A tryptophan on a helix of the target, a bacterial DUF3892 domain-containing protein, was the landmark of this binding site. Two aspartates followed it closely in sequence, and an arginine-bearing turn lay to one side. The binder was a 66-residue miniprotein.

Target sequence: MTEIEITGIRKDNGNHENPFEAISHYRWVQHGTDNGGISPRLKVVGWLDDGVKAYVERVRPRAYCYVNTSRNGTRFLQTEADATEQNNLLKLPEV

Starting binder: SYRGYSLEELRRISPEAYALAKRREARRARVAAGEVSANPLDWEFTPEEMRDMEEIEAEFRRRRAA

A model of the two together, with the target as the first chain:
């Protein structure tokens, strides 16, 4: 099973009503390896569609991502519900 | 499947999404046959696949603006 950690976000200069739509790229590292990179949002979404597990671990325990869709039809990663928002993707460092 | 939809559901929703899902299923068959790496991170999305994903998003944006 392929897992990646999402460790950063890159935002475009667009004007977006949904802040998750502003993310153009994700920085990632493959779990247990030194393989990683910064990849376009739709490429990373495609990996999750293909069964890759993605998580954020700003704090333990890690929160796994799912693909969500905005009202504009934009697909993006979002961490599973966490009332504290400790592993919210939007809190990751900008790259 | 793609975006959680079956192929039959995708035909009704979007021809572009249907084509993308079919290409991805063909890739999975090649993986099962040992012709392609089993690690999805090693799979390159073709320029056509990237364009289809972008077009699907743009079409949804246009439809919501109408």
């Amino acid at each position: 099973m392929t897992e990646i950690e999402i460790t950063g976000i890159r935002k475009d200069n667009g004007n977006h009503e949904n802040p998750f739509e502003a993310i153009s790229h994700y920085r990632w590292v493959q779990h247990g390896t030194d393989n990683g990179g910064i990849s376009p949002r739709l490429k990373v979404v495609g990996w999750l569609d293909d069964g890759v597990k993605a998580y954020v671990e700003r704090v333990r325990p890690r929160a796994y991502c799912y693909v969500n869709t905005s009202r504009n039809g934009t697909r993006f990663l979002q961490t599973e519900a966490d009332a504290t928002e400790q592993n919210n993707l939007l809190k990751l460092p900008e790259v | 499947s793609y975006r959680g939809y079956s192929l039959e559901e995708l035909r009704r929703i979007s021809p572009e999404a249907y084509a993308l899902a079919k290409r991805r299923e063909a890739r999975r068959a090649r993986v099962a046959a040992g012709e392609v790496s089993a690690n999805p991170l090693d799979w390159e999305f073709t320029p056509e696949e990237m364009r289809d994903m972008e077009e699907i998003e743009a079409e949804f944006r246009r439809r919501r603006a109408a």

Structures and the effects of mutations were all inferred by computational prediction, and none was measured.

At the outset, a binder loop carrying Leu41 and Phe45 lay against that tryptophan, target Trp47. Arginines on the binder's second helix paired with target Asp49 and Asp50, while its third helix ran from target Arg41 and Leu42 to the turn around Gly73. Each variant was compared with the reference, the best design up to that point. All mutations were in the binder.

## Variant 1: position 60

For p.Phe60Ile, the computed result was weaker binding. Phe60, on the third helix, had rested against target Gly73, where the absence of a side chain leaves backbone open to a flat ring. The variant could not be placed reliably, so loss of that fit was only a possible cause.

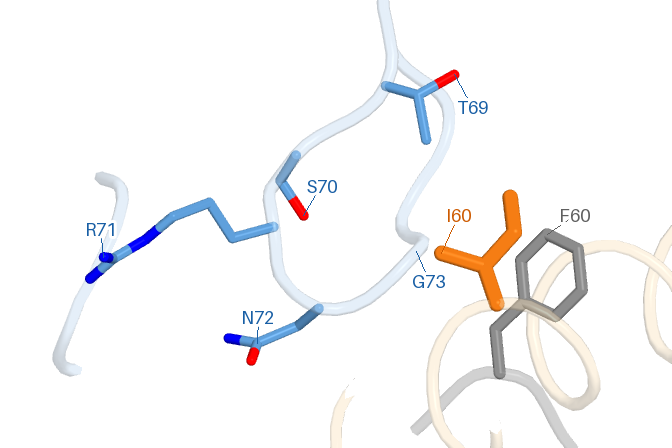
The p.Phe60Ile site beside target Thr69 to Gly73, with the old side chain gray, the new one orange and target residues blue. Dashes in these pictures mark polar contacts in a single prediction; the description keeps to bonds found in a majority of the models.

## Variant 2: positions 36 and 45

With p.Val36Leu + p.Phe45Tyr, predicted affinity stayed near the reference. Loop position 36 made no steady contact with either side chain. Tyr45 kept the ring against target Lys43 and Trp47, lost touch with Gly46 and added a hydrogen bond to Asp50. The new bond brought no net benefit in this pairing.

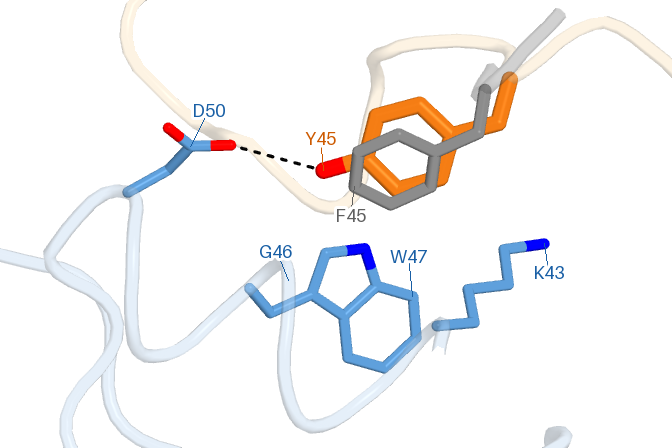
The p.Phe45Tyr site with target Lys43, Gly46, Trp47 and Asp50.

## Variant 3: position 33

Carrying p.Ala33Arg, the binder was expected to bind much as before. Neither alanine nor the long, charged arginine engaged the target from this part of the second helix.

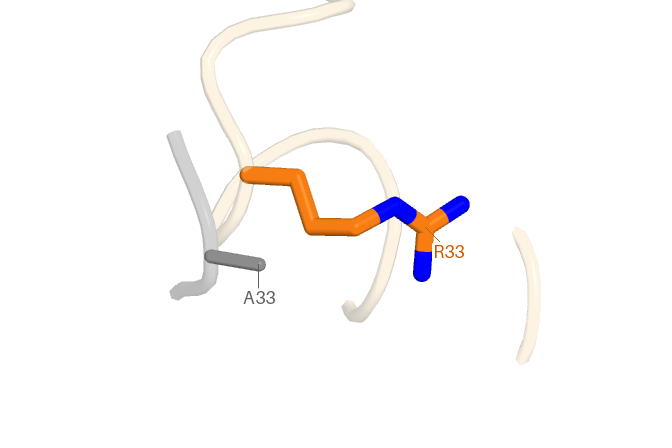
The p.Ala33Arg site, with no target residue near enough to draw.

## Variant 4: positions 24 and 41

In silico, p.Arg24His + p.Leu41Met looked like a downgrade. Arg24 had formed salt bridges with target Asp49 and Asp50, and Leu41 had nestled among target Thr2, Ile4, Trp28, Gln30 and Trp47. Histidine is shorter than arginine and mostly uncharged, while methionine is more flexible than leucine. With no dependable model of the complex, either could have been responsible.

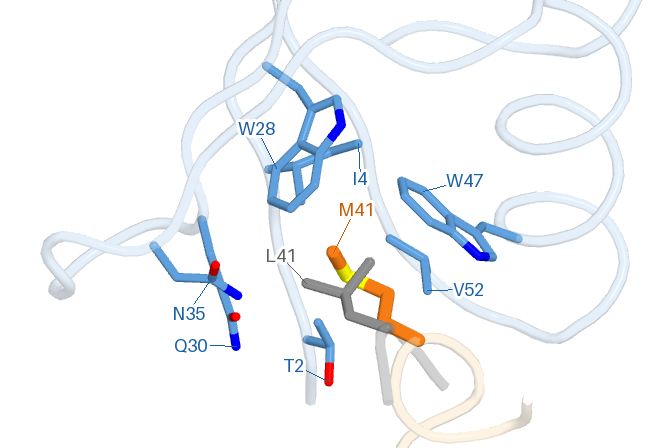
The p.Leu41Met site with target residues including Ile4, Trp28 and Trp47.

## Variant 5: positions 28, 41 and 45

Weaker binding was computed for p.Arg28Ser + p.Leu41Gln + p.Phe45Tyr, and the binder's placement became uncertain. Serine gave up the charge that had paired Arg28 with target Asp50, and glutamine replaced a leucine that had sat in a largely hydrophobic pocket. Burying an amide is costly, which made Gln41 a plausible but unproven cause.

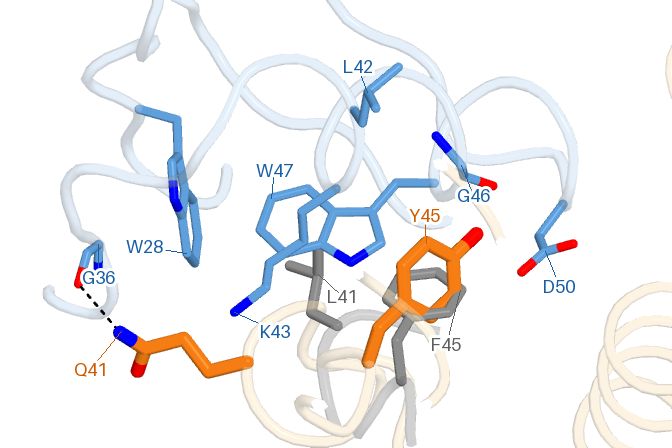
The p.Leu41Gln + p.Phe45Tyr sites with target residues including Trp28, Lys43, Trp47 and Asp50.

## Variant 6: positions 57 and 60

Predicted affinity declined with p.Glu57Thr + p.Phe60Thr. Glu57 had formed a salt bridge with target Arg41, touched Leu42 and Thr74, and hydrogen-bonded to the Arg75 backbone. Threonine offers neither that charge nor that reach, and at position 60 it offers little surface to cover target Gly73. No trustworthy arrangement emerged, and the two effects could not be separated.

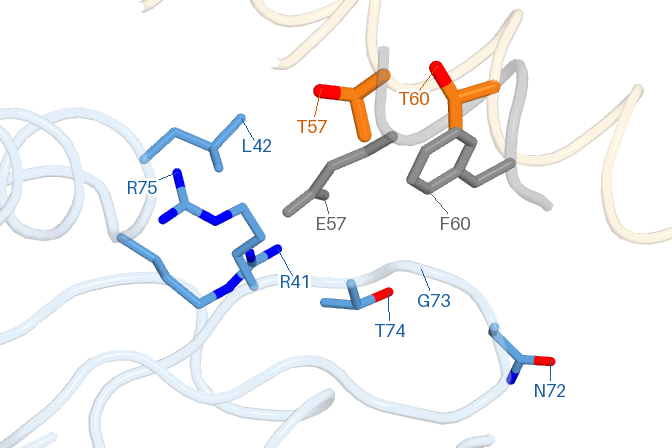
The p.Glu57Thr + p.Phe60Thr sites laid onto the earlier design's pose, with target Arg41, Leu42 and Asn72 to Arg75.

## Variant 7: positions 28, 41 and 64

With p.Arg28Ala + p.Leu41Ile + p.Arg64Pro, the binder was predicted to bind about as readily as before. Ile41 kept the pocket contacts and also reached target Val52, suggesting that another branched hydrocarbon could serve there. Ala28 lost the bridge to target Asp50, and Pro64 let go of target Arg71 and Asn72. Neither binder arginine seemed essential, although new contacts elsewhere may have compensated.

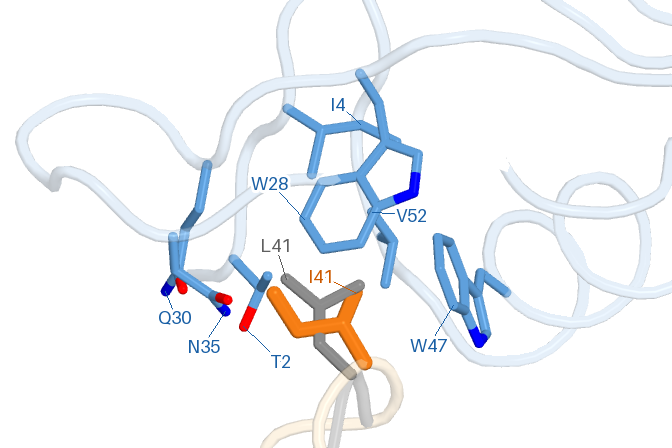
The p.Leu41Ile site with target residues including Ile4, Trp28, Trp47 and Val52.

## Variant 8: positions 20, 38 and 45

On computation, p.Leu20Gln + p.Ala38Pro + p.Phe45Tyr looked like an upgrade, and all three were carried forward. Tyr45 retained the ring's contacts while hydrogen-bonding to target Asp50 and the backbone of Gly46 and Trp47. Positions 20 and 38 stayed clear of the target, though proline may have stiffened the loop. Binder Asn39 and Pro40 gained contacts with target Thr2 and Asp50, respectively, and Arg28 lost its salt bridge. No single mutation could be credited.

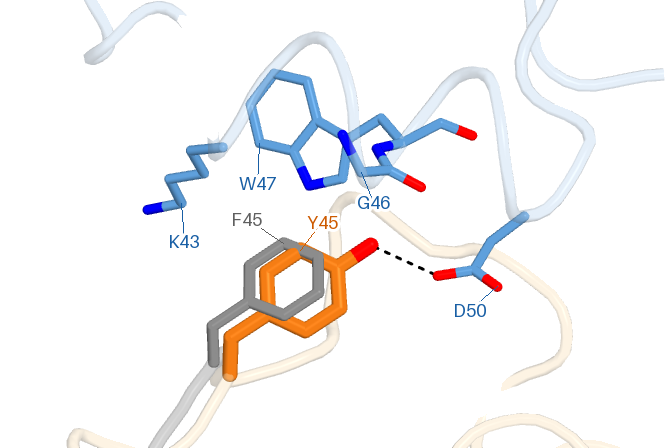
The p.Phe45Tyr site with target Lys43, Gly46, Trp47 and Asp50.

## Variant 9: position 33

Computed binding was essentially unaltered by p.Ala33Arg on the new reference. As before, neither side chain found a lasting partner on the target.

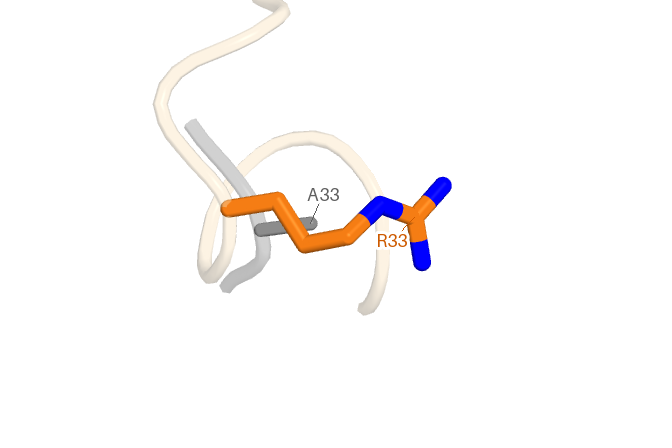
The p.Ala33Arg site, with no target residue within drawing range.

## Variant 10: position 3

Predicted affinity improved with p.Arg3Pro, which joined the reference. Arg3, in the binder's opening loop, had lain against target Arg75, bringing two positive charges together. Proline made no steady contact, so relief of repulsion was a likely explanation. Binder Arg24 also exchanged a backbone hydrogen bond to target Asp49 for a salt bridge.

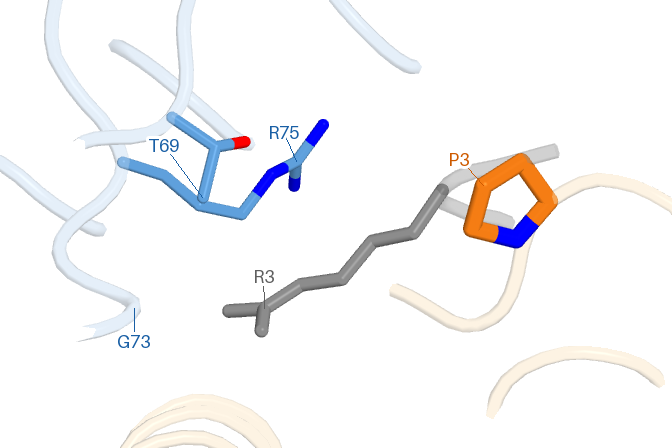
The p.Arg3Pro site with target Thr69, Gly73 and Arg75.

## Variant 11: position 54

Bearing p.Glu54Lys, the binder was expected to bind less readily. Both side chains leaned on target Leu42 from the third helix, so contacts did not explain the decline. Reversing the charge near a target helix bearing Arg41 and Lys43 may have been unfavorable in this background.

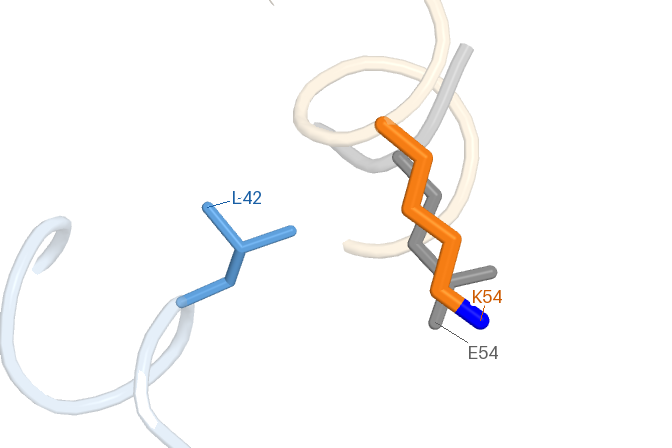
The p.Glu54Lys site with target Leu42.

## Variant 12: position 54

In silico, p.Glu54Leu looked like a large downgrade. Leucine still touched target Leu42, and the only contact lost was between binder Arg24 and target Asp49, hardly enough to explain the drop. A hydrophobic neighbor evidently did not guarantee that a hydrophobic replacement would help.

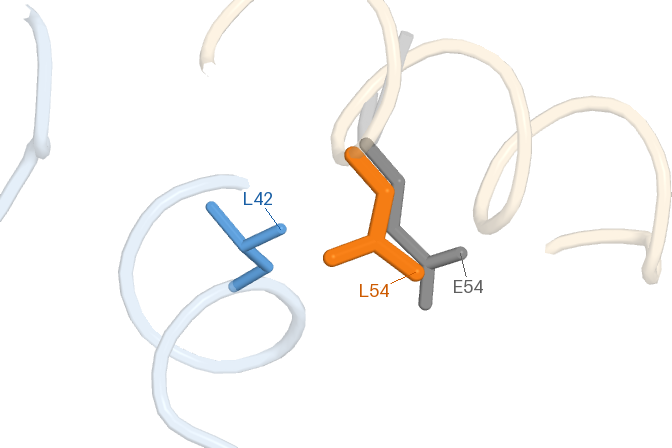
The p.Glu54Leu site with target Leu42.

## Variant 13: positions 54 and 60

Tighter binding was computed for p.Glu54Lys + p.Phe60Ile, and both entered the reference. Lys54 stayed against target Leu42. Phe60 had by now only grazed target Gly73, whereas Ile60 met both Gly73 and Thr69. Binder Glu57, Arg61 and Arg64 gained contacts with target Gly73, Asn72 and the Ser70 backbone, respectively, although Arg24 lost its bridge to Asp49.

The smaller side chain may have let the helix settle closer to the turn. Yet each mutation alone had been unfavorable, isoleucine on the starting design, so the gain apparently depended on context.

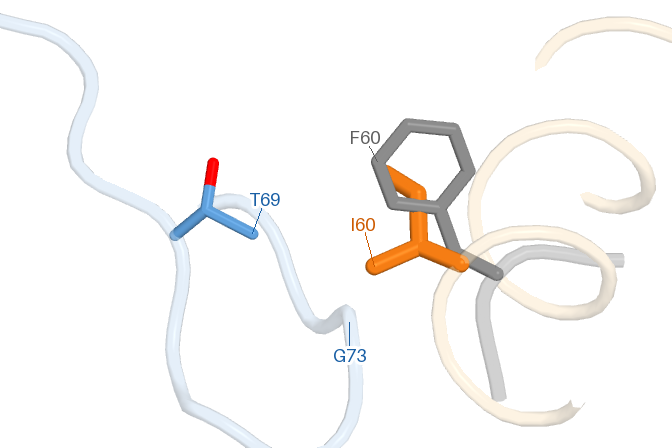
The p.Phe60Ile site with target Thr69 and Gly73.

## Variant 14: position 45

Predicted affinity fell sharply with p.Tyr45Phe. The ring still lay against target Lys43, Gly46 and Trp47, but the hydrogen bonds to Asp50 and the backbone vanished. Binder Asn39 and Met53 also lost packing against target Thr2 and Leu42, respectively. Because only a hydroxyl was removed, this variant isolated its value in this reference, probably as an anchor for the loop.

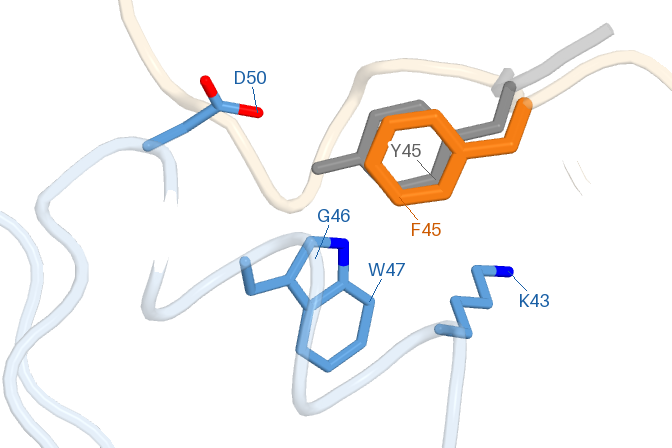
The p.Tyr45Phe site with target Lys43, Gly46, Trp47 and Asp50.

## Variant 15: positions 39, 57 and 61

With p.Asn39His + p.Glu57Leu + p.Arg61His, the binder was predicted to bind far less readily. His39 lost the hydrogen bond to target Thr2, and His61 lost contact with target Asn72. Leu57 merely touched target Arg75, unable to reproduce glutamate's salt bridge or backbone hydrogen bond, and the binder shifted on the target. Losing Glu57 was a likely contributor, though it was not tested alone.

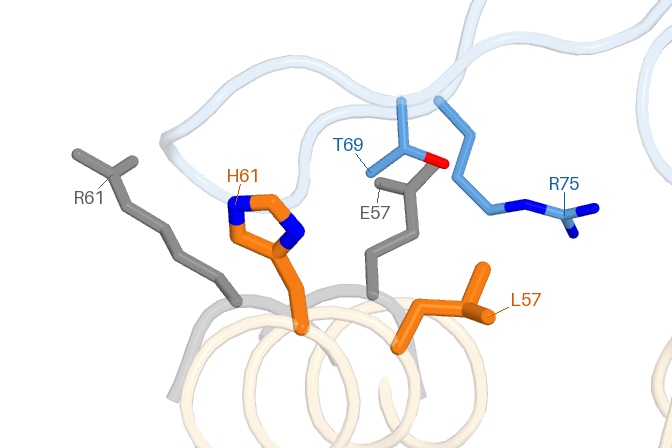
The p.Glu57Leu + p.Arg61His sites with target Thr69 and Arg75, the old binder laid onto the new pose.

## Variant 16: position 36

On computation, p.Val36Leu looked like an upgrade, and it was retained. Neither residue held a steady target contact. Elsewhere, binder Arg27 regained a salt bridge with target Asp50, while binder Pro40 lost a backbone hydrogen bond to target Trp47. The benefit was presumably indirect, perhaps through the shape of the loop.

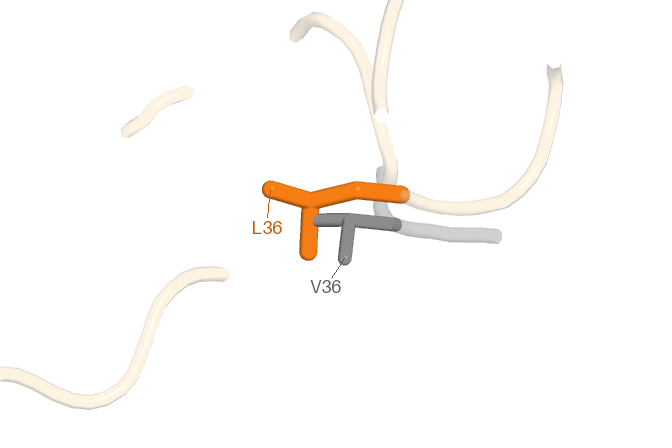
The p.Val36Leu site, with no target residue close enough to show.

## Variant 17: position 33

For p.Ala33Arg, computed binding was again about the same. Position 33 remained out of contact, and a new touch between binder Arg24 and target Asp49 made no evident difference.

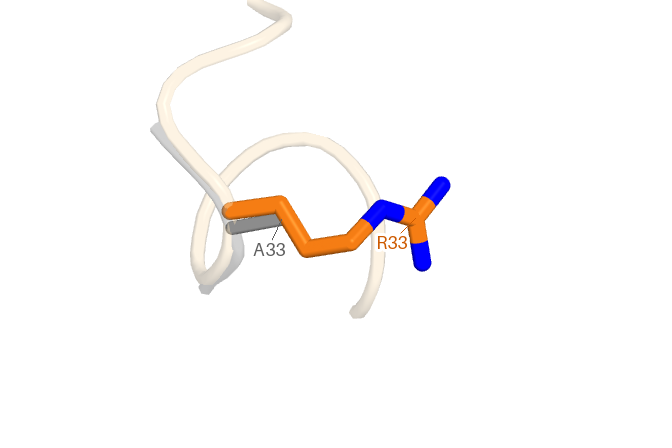
The p.Ala33Arg site, with no target residue near enough to appear.

## Variant 18: position 27

Predicted affinity dropped steeply with p.Arg27Phe, and the binder could no longer be positioned with confidence. Arg27 had paired with target Asp50, whose carboxylate is poorly served by a bulky, uncharged ring. An earlier reference had managed without that bridge, so the ring itself may have added to the cost.

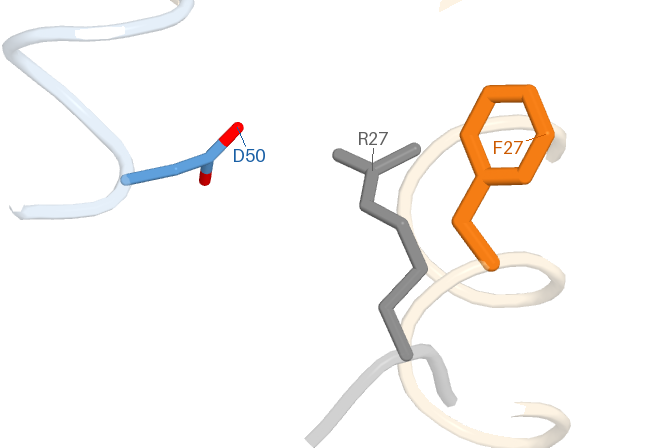
The p.Arg27Phe site with target Asp50.

## Variant 19: position 64

Carrying p.Arg64Met, the binder was expected to bind much as before. Methionine kept the contact with target Arg71 but lost the hydrogen bond to the Ser70 backbone. Removing a positive charge beside an arginine may have offset that loss.

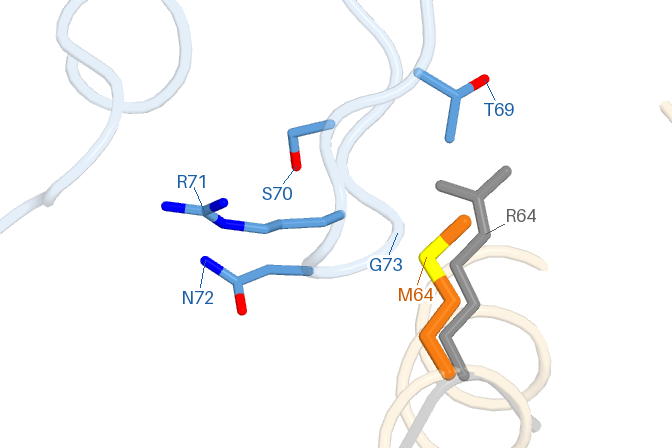
The p.Arg64Met site with target Thr69 to Gly73.

## The resulting design

The best design was variant 16, which differed from the start by p.Arg3Pro + p.Leu20Gln + p.Val36Leu + p.Ala38Pro + p.Phe45Tyr + p.Glu54Lys + p.Phe60Ile. Its interface was modelled with confidence, and its predicted binding was far better than that of the starting binder.

Final binder: SYPGYSLEELRRISPEAYAQAKRREARRARVAAGELSPNPLDWEYTPEEMRDMKEIEAEIRRRRAA

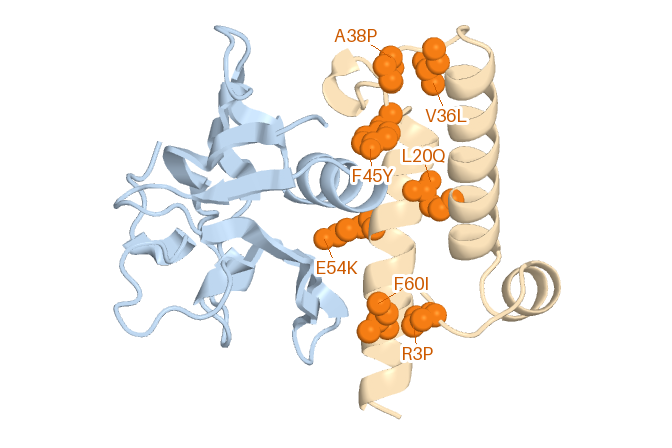
The whole final complex, with the target pale blue, the binder pale orange and side chains that differ from the start as orange spheres.

## What the predictions favored

Around target Trp47, the predictions favored a binder loop with tyrosine at 45, its ring against the target helix and its hydroxyl bonded to Asp50. A branched hydrophobic residue at 41, leucine or possibly isoleucine, suited the pocket by target Ile4 and Trp28. Binder Asn39, Pro40 and Trp43 completed this patch.

Target Asp50 was best met by binder arginines at 24 and 27, with the evidence clearest for 27. On the third helix, the predictions favored keeping Glu57 to bridge target Arg41 and the Arg75 backbone, while binder Met50 and Met53 covered target Leu42. Lys54 and Ile60 were favored together, and Leu36 helped without touching the target. Binder positions 33 and 64, and probably 28, were tolerant.

The predictions argued against a positive charge at binder position 3 beside target Arg75, phenylalanine at 27, leucine at 54 and removal of the Tyr45 hydroxyl. Methionine or glutamine at 41 and uncharged replacements at 57 were also suspect, although they were only tried alongside other mutations.